The binder covers a stretch of β-sheet and its adjoining loops on a MaoC-like domain-containing protein from Streptomycetaceae. On this surface, small hydrophobic side chains and threonines lie among arginines and aspartates.

Target sequence: MGAVKYWEDLAQAPVRRFGPVVFDEALLDRLLDLMGEKHPVHDSDSFAHGTDRRRRIVPGGFIHSITSGWVVQHGSPAAIVGMRRMSWDFVRPLYPDTPFWFTTATDRSAPIDDRLGLIDTTRRVFDEHDRTYAIGRMSVVLLRHAAVPAAEAATPTAIPTGRAQ

Starting design, a helical minibinder of 88 residues: MSLGKDLFDRLVKMVKEGKDAYEVAYAFLDEIGEHSVKKREEILKELVEEAKRRGATPEELYAAKMVLFANIPEKIYERLLKKLLSSS

Modelled complex:
Amino acid sequence: MGAVKYWEDLAQAPVRRFGPVVFDEALLDRLLDLMGEKHPVHDSDSFAHGTDRRRRIVPGGFIHSITSGWVVQHGSPAAIVGMRRMSWDFVRPLYPDTPFWFTTATDRSAPIDDRLGLIDTTRRVFDEHDRTYAIGRMSVVLLRHAAVPAAEAATPTAIPTGRAQ
Amino acid sequence: MSLGKDLFDRLVKMVKEGKDAYEVAYAFLDEIGEHSVKKREEILKELVEEAKRRGATPEELYAAKMVLFANIPEKIYERLLKKLLSSS
């Protein structure tokens, strides 16, 4: 786990790649149970006239949560104040036990005030053949370095985003 | 006509219609995704070259950036993005 990232750090961050992530059937069952989403009549049966359980897909909301958790666990934590909004487009169904990867990129950044900044970030979820399964967009509010006492602030690592300025 | 040039023409049209960069990128996902990574890189290199040749507007550049991000591996994306945003 790396040093905490602030708004200025993520505004200049390069594309980061994560994975492979495997979302197995057991994890899907546990998450559905935990969230109270298991239903008596349910999901794989309604899809499967022939009871083909391989047709059960990972819900899109779980894809968001799993990739977010993966970034926290395997990336540098960010000084997040909160998420303003998110949207996802799901292009291909993701089945349990299929390994996937994802990338994150800073799409836009803007200061809010001396303490806070906004980051629009994009995630791309893809498989071992680099086929895109989902694209997510999130707007996140982060602390700026000025919001943190100098003794606690991490020295930012300047990483070009690919823009010449 | 190359596919990259055709995609840029369609991108310009969608931007003029008020589509945001995200909508443009998603419109191309299935079509670009049918090709191998090598072919996708060729197509998107052509799109980048066309954008530069025709002096893409900031809004068109933003849409092109999103098309690149959505459709190719990150190392190819970074190379093509650098090319897209570079001064001649």

All structures are computed, and the changes in binding are estimates that no experiment has checked. Each round mutates the reference, meaning the best design so far, and is compared with it. Target residues are always labelled as such; all others belong to the binder.

## Round 1: position 33

The first mutation, p.Gly33Gln, adds a side chain in helix 2, where glycine only grazes target Arg131. Predicted affinity is higher, and the variant becomes the reference. Gln33 hydrogen-bonds to target Arg92 and to both the side chain and backbone of target Thr132. Its amide probably helps by reaching polar loop groups that glycine cannot.

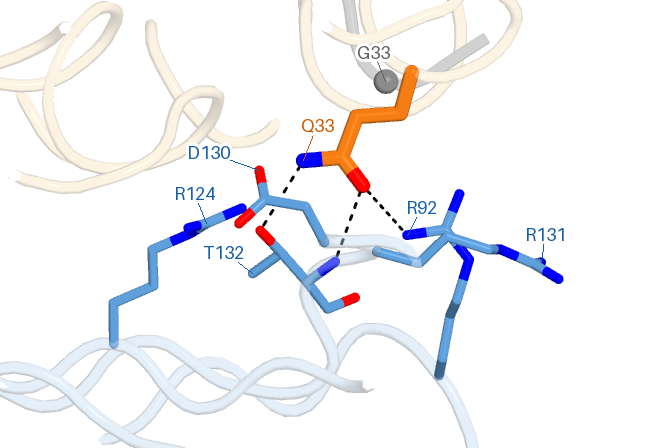
The p.Gly33Gln site, with the old residue gray, the new one orange and target residues, including Arg92, Arg131 and Thr132, blue. These views use one predicted model apiece and draw its polar contacts as dashes; some don't hold up in repeat predictions, and the text doesn't count them.

## Round 2: positions 30, 33 and 62

In p.Asp30Glu/p.Gln33Glu/p.Tyr62Arg, three contacting residues change. Asp30 forms a salt bridge with target Arg92, Gln33 bonds to target Arg92 and Thr132, and Tyr62 in helix 4 lies against target Asp107 and hydrogen-bonds to it. Predicted affinity is far lower, so the reference stays. The variant cannot be placed reliably on the target, which leaves the cause unresolved.

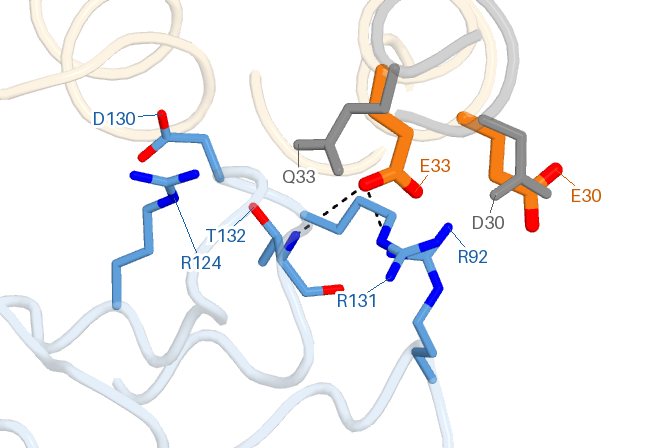
Mutations p.Asp30Glu/p.Gln33Glu with target Arg92, Arg131 and Thr132.

## Round 3: positions 45, 72 and 74

Next comes p.Lys45Glu/p.Ile72Leu/p.Glu74Ala. Lys45 in helix 3 has no stable contact, while the backbone of loop residue Ile72 bonds to target Arg124. Glu74 in helix 5 rests on target Val15, Arg17 and Thr103, forming a salt bridge with the arginine. Predicted affinity is essentially unchanged, and the mutations are not kept. Leu72 preserves the backbone bond, whereas Ala74 loses the salt bridge and most packing. That bridge may be dispensable, unless the other changes compensate.

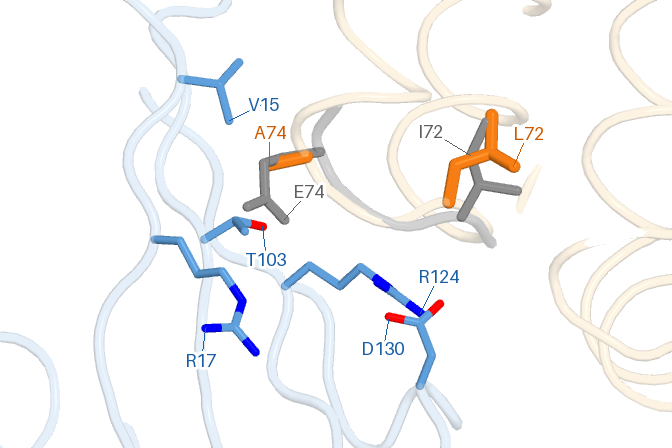
Mutations p.Ile72Leu/p.Glu74Ala with target Val15, Arg17, Thr103 and Arg124.

## Round 4: positions 29 and 30

The pair p.Leu29Ile/p.Asp30Glu alters helix 2, where Leu29 touches target Val91 and Thr132 and Asp30 pairs with target Arg92. The variant has higher predicted affinity, and both mutations carry forward. Ile29 still meets target Val91, Glu30 has no lasting contact, and Tyr22 gains a hydrogen bond to target Asp107. The local contacts do not explain the gain, though the helix may sit more favorably.

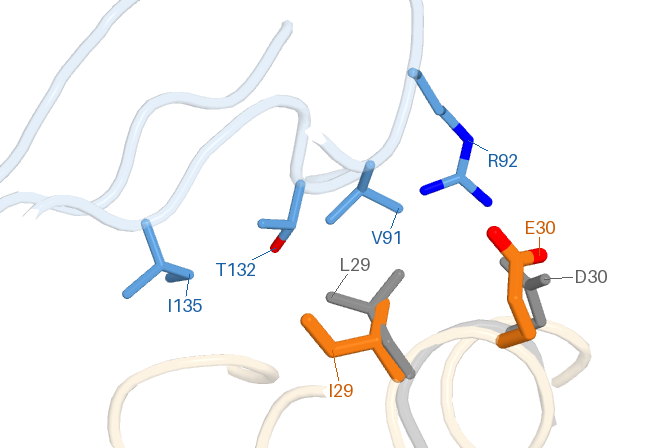
Mutations p.Leu29Ile/p.Asp30Glu with target Val91, Arg92 and Thr132.

## Round 5: positions 26, 70 and 72

This round tests p.Tyr26Arg/p.Ala70Glu/p.Ile72Ala. Tyr26 in helix 2 covers target Asp89 and Val91. Ala70 in helix 4 sits on target Ile135, its backbone bonding to target Arg124 and Thr132; the Ile72 backbone bonds to the same arginine. With predicted affinity much lower, the reference stands. No dependable binding geometry emerges, but a charge forced against hydrophobic target Ile135 and the loss of an aromatic ring are both plausible costs.

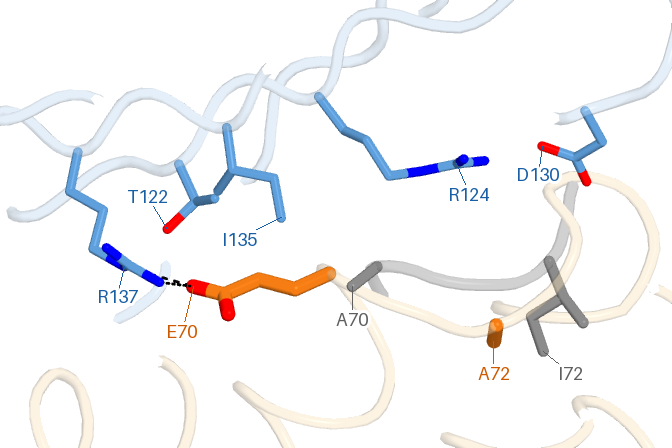
Mutations p.Ala70Glu/p.Ile72Ala with target Arg124, Asp130 and Ile135.

## Round 6: positions 62, 65 and 78

The combination p.Tyr62Asp/p.Lys65Tyr/p.Glu78Phe replaces two helix 4 partners of target Asp107: Tyr62, and Lys65, which forms a salt bridge with it and bonds to its backbone. Glu78 touches target Val15. Predicted affinity is far lower, and the variant is dropped. Its placement is uncertain, although removing a positive charge and adding a negative one beside an aspartate is likely unfavorable.

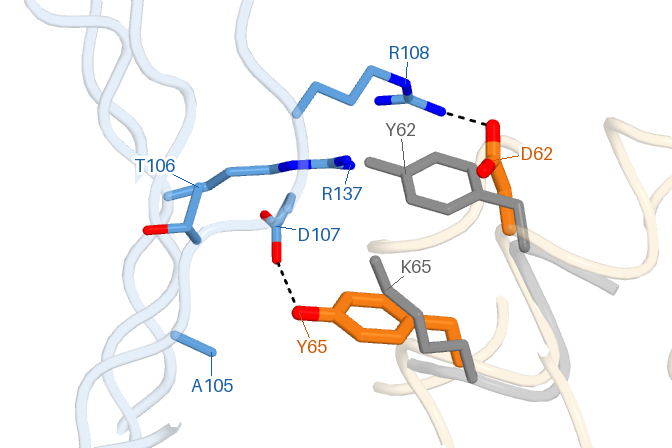
Mutations p.Tyr62Asp/p.Lys65Tyr with target Thr106, Asp107 and Arg108.

## Round 7: positions 70 and 73

With p.Ala70Arg/p.Pro73Asp, charged residues replace the alanine on target Ile135 and the loop proline that leans on target Asp130. The result is a much lower predicted affinity, leaving the reference in place. No reliable complex is obtained. Arginine may be too large for the alanine's space, and Asp73 could repel target Asp130.

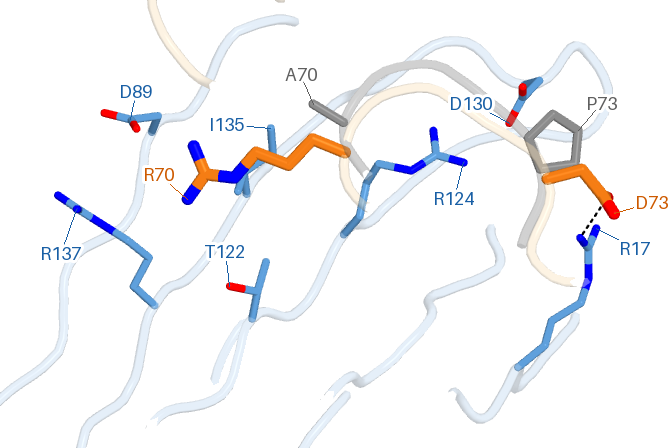
Mutations p.Ala70Arg/p.Pro73Asp with target Arg124, Asp130 and Ile135.

## Round 8: position 65

The single mutation p.Lys65Ile replaces the lysine that engages the side chain and backbone of target Asp107. Predicted affinity is far lower, so lysine stays. Ile65 makes no persistent contact, and Tyr62 also loses its hydrogen bond to that aspartate. The long, positively charged side chain appears to secure this edge of the interface.

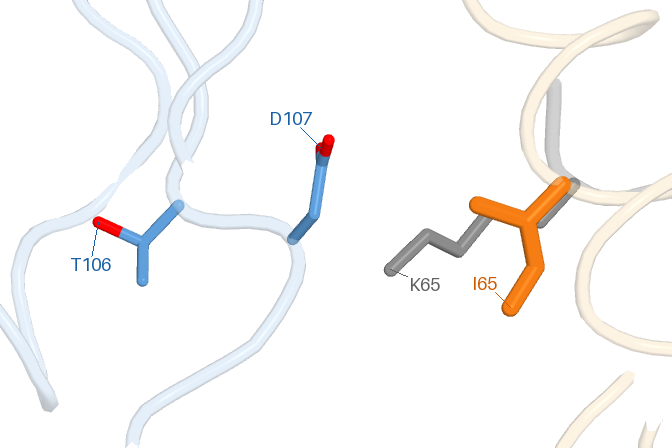
Mutation p.Lys65Ile with target Thr106 and Asp107.

## Round 9: positions 22, 65 and 72

Here the change is p.Tyr22Glu/p.Lys65Asp/p.Ile72Tyr. Tyr22 in helix 2 lies across target Thr122, Ile135 and Arg137 and hydrogen-bonds to target Asp107 and Thr122. Lys65 pairs with target Asp107, and the Ile72 backbone bonds to target Arg124. Much lower predicted affinity rules the variant out. Its contacts cannot be assigned, but two new carboxylates near target Asp107 would probably be repelled.

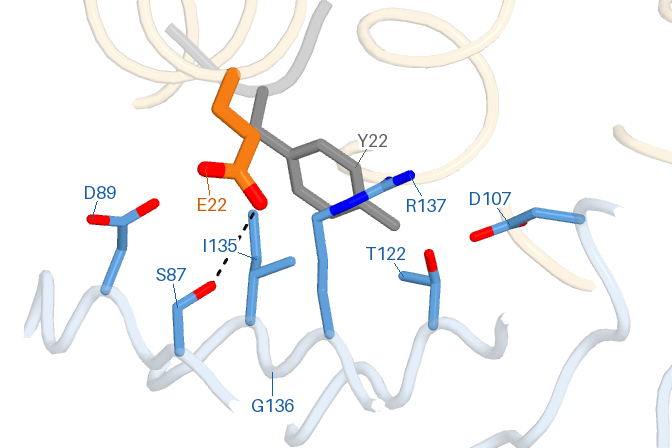
Mutation p.Tyr22Glu with target Asp107, Thr122, Ile135 and Arg137.

## Round 10: positions 36, 66 and 71

The set p.Ser36Pro/p.Met66Ala/p.Asn71Ser affects a loop and helix 4. Ser36 has no stable contact, Met66 brushes target Asp107 and Thr122, and Asn71 grazes target Arg124 and Asp130. Predicted affinity is higher, and all three enter the reference.

None of the new residues makes substantial contact. Elsewhere, Gln33 gains a bond to the backbone of target Asp130, while Phe69 gains packing against target Ile135 and bonds through its backbone to target Arg124. Tyr22 loses its hydrogen bonds, and Val37 leaves target Asp130. Smaller side chains may let helix 4 settle closer, or proline may stiffen the loop; their contributions cannot be separated.

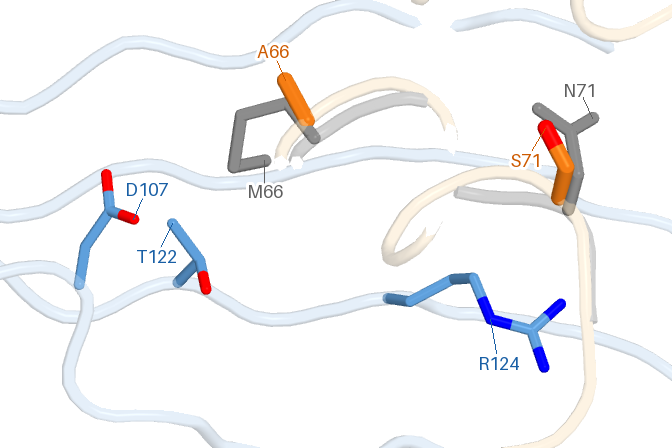
Mutations p.Met66Ala/p.Asn71Ser with target Asp107, Thr122 and Arg124.

## Round 11: positions 33 and 65

In p.Gln33Arg/p.Lys65Phe, the outgoing glutamine bonds to target Arg92, Asp130 and Thr132, and the lysine to target Asp107. Predicted affinity is far lower, and neither mutation is retained. The binding mode is unresolved. Phenylalanine cannot supply lysine's salt bridge, and Arg33 may be repelled by target Arg92 and Arg131.

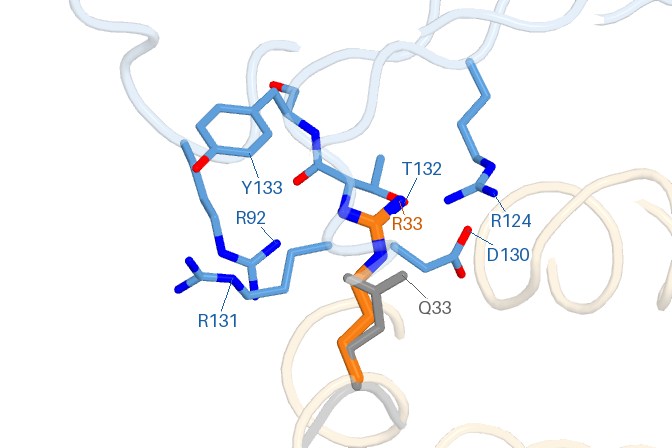
Mutation p.Gln33Arg, with the variant overlaid on the reference pose, beside target Arg92, Arg131 and Thr132.

## Round 12: positions 26, 40 and 77

The mutations p.Tyr26His/p.Arg40Lys/p.Tyr77Lys span three helices. Tyr26 covers target Asp89 and Val91 and bonds to the backbone of target Phe90. Arg40 forms a salt bridge with target Asp130 and bonds to its backbone, and Tyr77 rests on target Val15. The variant's predicted affinity is much lower, so it is discarded. Without a trustworthy complex, reduced aromatic packing and the loss of arginine's broad bonding group remain only possible explanations.

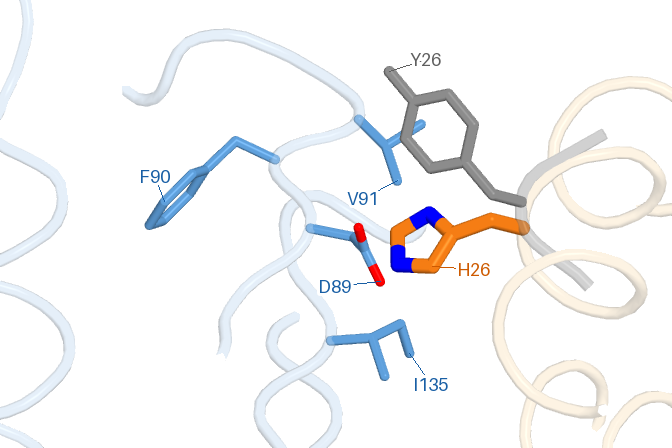
Mutation p.Tyr26His, with the variant overlaid on the reference pose, beside target Asp89, Phe90 and Val91.

## Round 13: position 74

On its own, p.Glu74Leu replaces the glutamate that pairs with target Arg17 and touches target Val15 and Thr103. Predicted affinity is lower, and glutamate remains. Leu74 contacts only target Val15. Phe69 trades target Ile135 for target Thr103, Glu78 loses its packing, and Lys65 no longer bonds to the backbone of target Asp107. Because alanine is tolerated in round 3, albeit alongside other changes, leucine's bulk may matter more than the missing salt bridge.

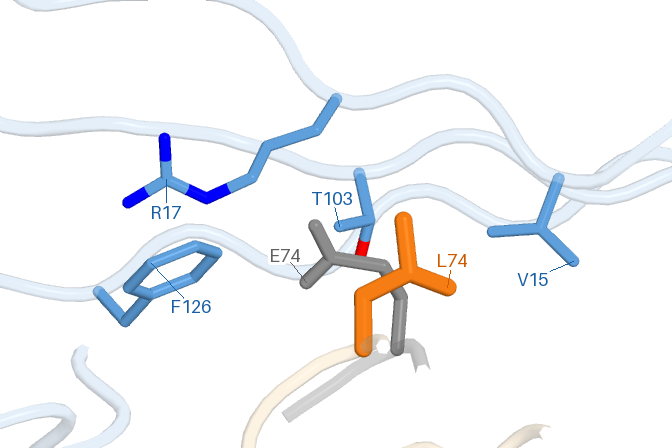
Mutation p.Glu74Leu with target Val15, Arg17 and Thr103.

## Round 14: position 71

The mutation p.Ser71Asp adds a charge where serine lightly touches target Arg124 and Asp130. This gives lower predicted affinity, so serine is kept. Asp71 remains a marginal contact. Ala70 and Val37 regain earlier interactions, but Tyr26, Ile29 and Gln33 lose theirs with target Phe90, Thr132 and Arg92, respectively, and Arg40 approaches the like-charged target Arg124. The cost seems to come from a wider shift of the interface.

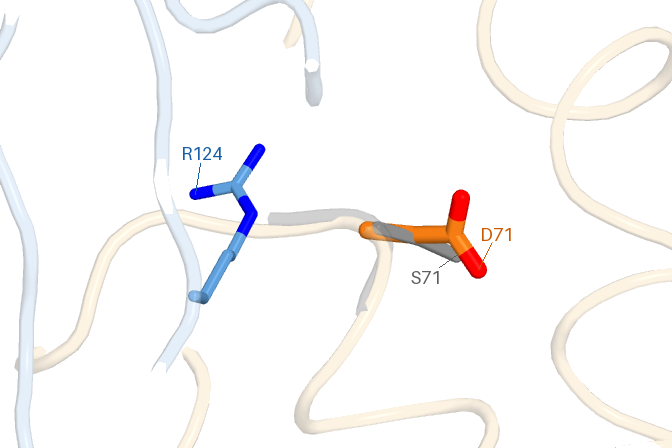
Mutation p.Ser71Asp with target Arg124.

## Round 15: positions 33 and 70

The pair p.Gln33Glu/p.Ala70Leu changes the glutamine bonded to target Arg92, Asp130 and Thr132 and the alanine on target Ile135. Predicted affinity is far lower, and the reference holds. Yet Glu33 forms salt bridges with target Arg92 and Arg124, and Leu70 lies against target Arg124 and Ile135. These contacts do not explain the loss. Leucine's bulk may displace helix 2, since Tyr22 leaves target Ile135 and Tyr26 leaves target Phe90 and Val91, but neither mutation is tested alone.

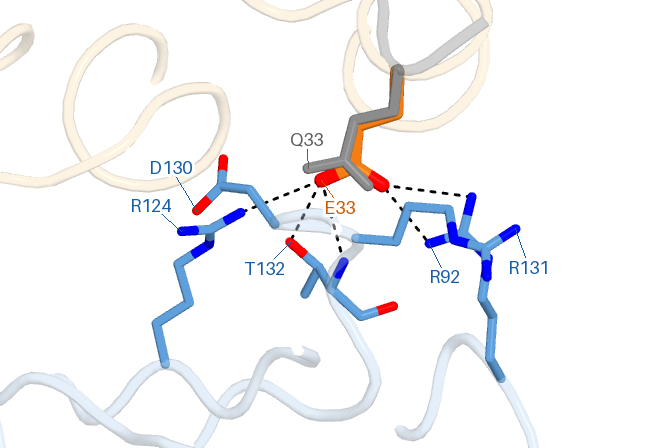
Mutation p.Gln33Glu with target Arg92, Arg124 and Thr132.

## Round 16: positions 33 and 74

With p.Gln33Arg/p.Glu74Pro, the same glutamine changes along with the glutamate paired to target Arg17. Predicted affinity comes out much lower, and the variant is set aside. No convincing arrangement on the target is found. Arg33 would face an arginine-rich patch, and proline might distort the start of helix 5.

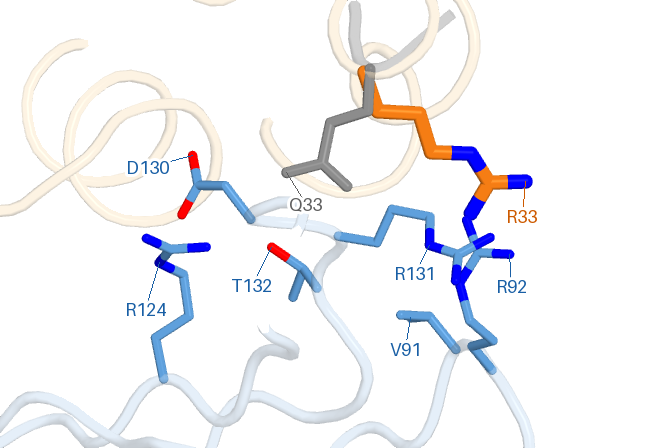
Mutation p.Gln33Arg with target Arg92, Arg124 and Arg131.

## Round 17: positions 29, 70 and 78

This round introduces p.Ile29Tyr/p.Ala70Val/p.Glu78Ala. Ile29 touches target Val91 and Thr132, Ala70 sits on target Ile135, and Glu78 meets target Val15 and bonds to its backbone. Predicted affinity is far lower, so the reference is unchanged. Tyr29 retains only target Val91, Val70 keeps alanine's contacts, and Ala78 disengages. Tyr22 and Phe69 change partners, and Tyr26 loses its bond to target Phe90. Crowding by the larger residues and the lost Glu78 contacts could each contribute.

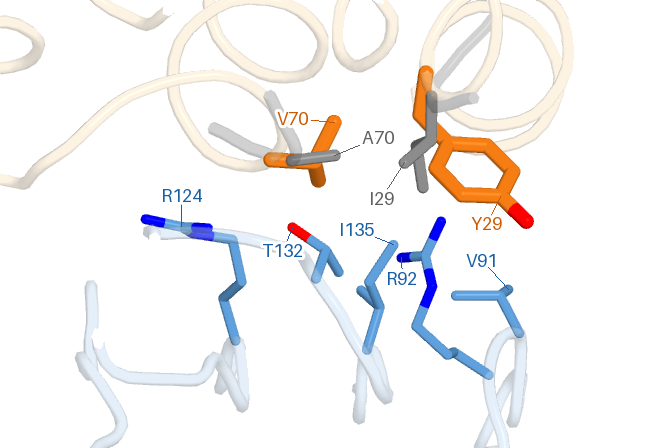
Mutations p.Ile29Tyr/p.Ala70Val with target Val91, Thr132 and Ile135.

## What the predictions favor

The best design is that of round 10, with far higher predicted affinity than the start and a confidently modelled interface. It carries p.Leu29Ile/p.Asp30Glu/p.Gly33Gln/p.Ser36Pro/p.Met66Ala/p.Asn71Ser.

Final sequence: MSLGKDLFDRLVKMVKEGKDAYEVAYAFIEEIQEHPVKKREEILKELVEEAKRRGATPEELYAAKAVLFASIPEKIYERLLKKLLSSS

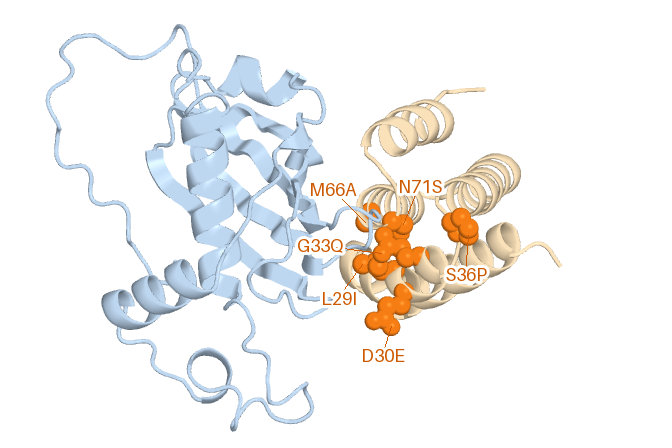
The final complex, with the target pale blue, the binder pale orange and side chains that differ from the start as orange spheres.

The predictions favor a packed center flanked by polar anchors. The clearest evidence, from single mutations, supports lysine at 65 against target Asp107 and glutamine at 33 against target Arg92 and Thr132. Glutamate is also preferred to leucine at 74, and serine to aspartate at 71.

In the model, aromatic Tyr22, Tyr26 and Phe69, with Ile29 and a small Ala70, cover the surface around target Val91, Thr122 and Ile135. Around them, Asp20 and Arg40 complement the charges of target Arg137 and Asp130, Tyr62 bonds to target Asp107, and Tyr77 and Glu78 meet target Val15. None of these is tested alone, nor is the compact Ala66.

The main change to avoid is removing the positive charge at 65. Larger residues at 70, charged residues at 33 and replacements of the interface tyrosines also consistently accompany much lower predicted affinity, although always in combination with other mutations.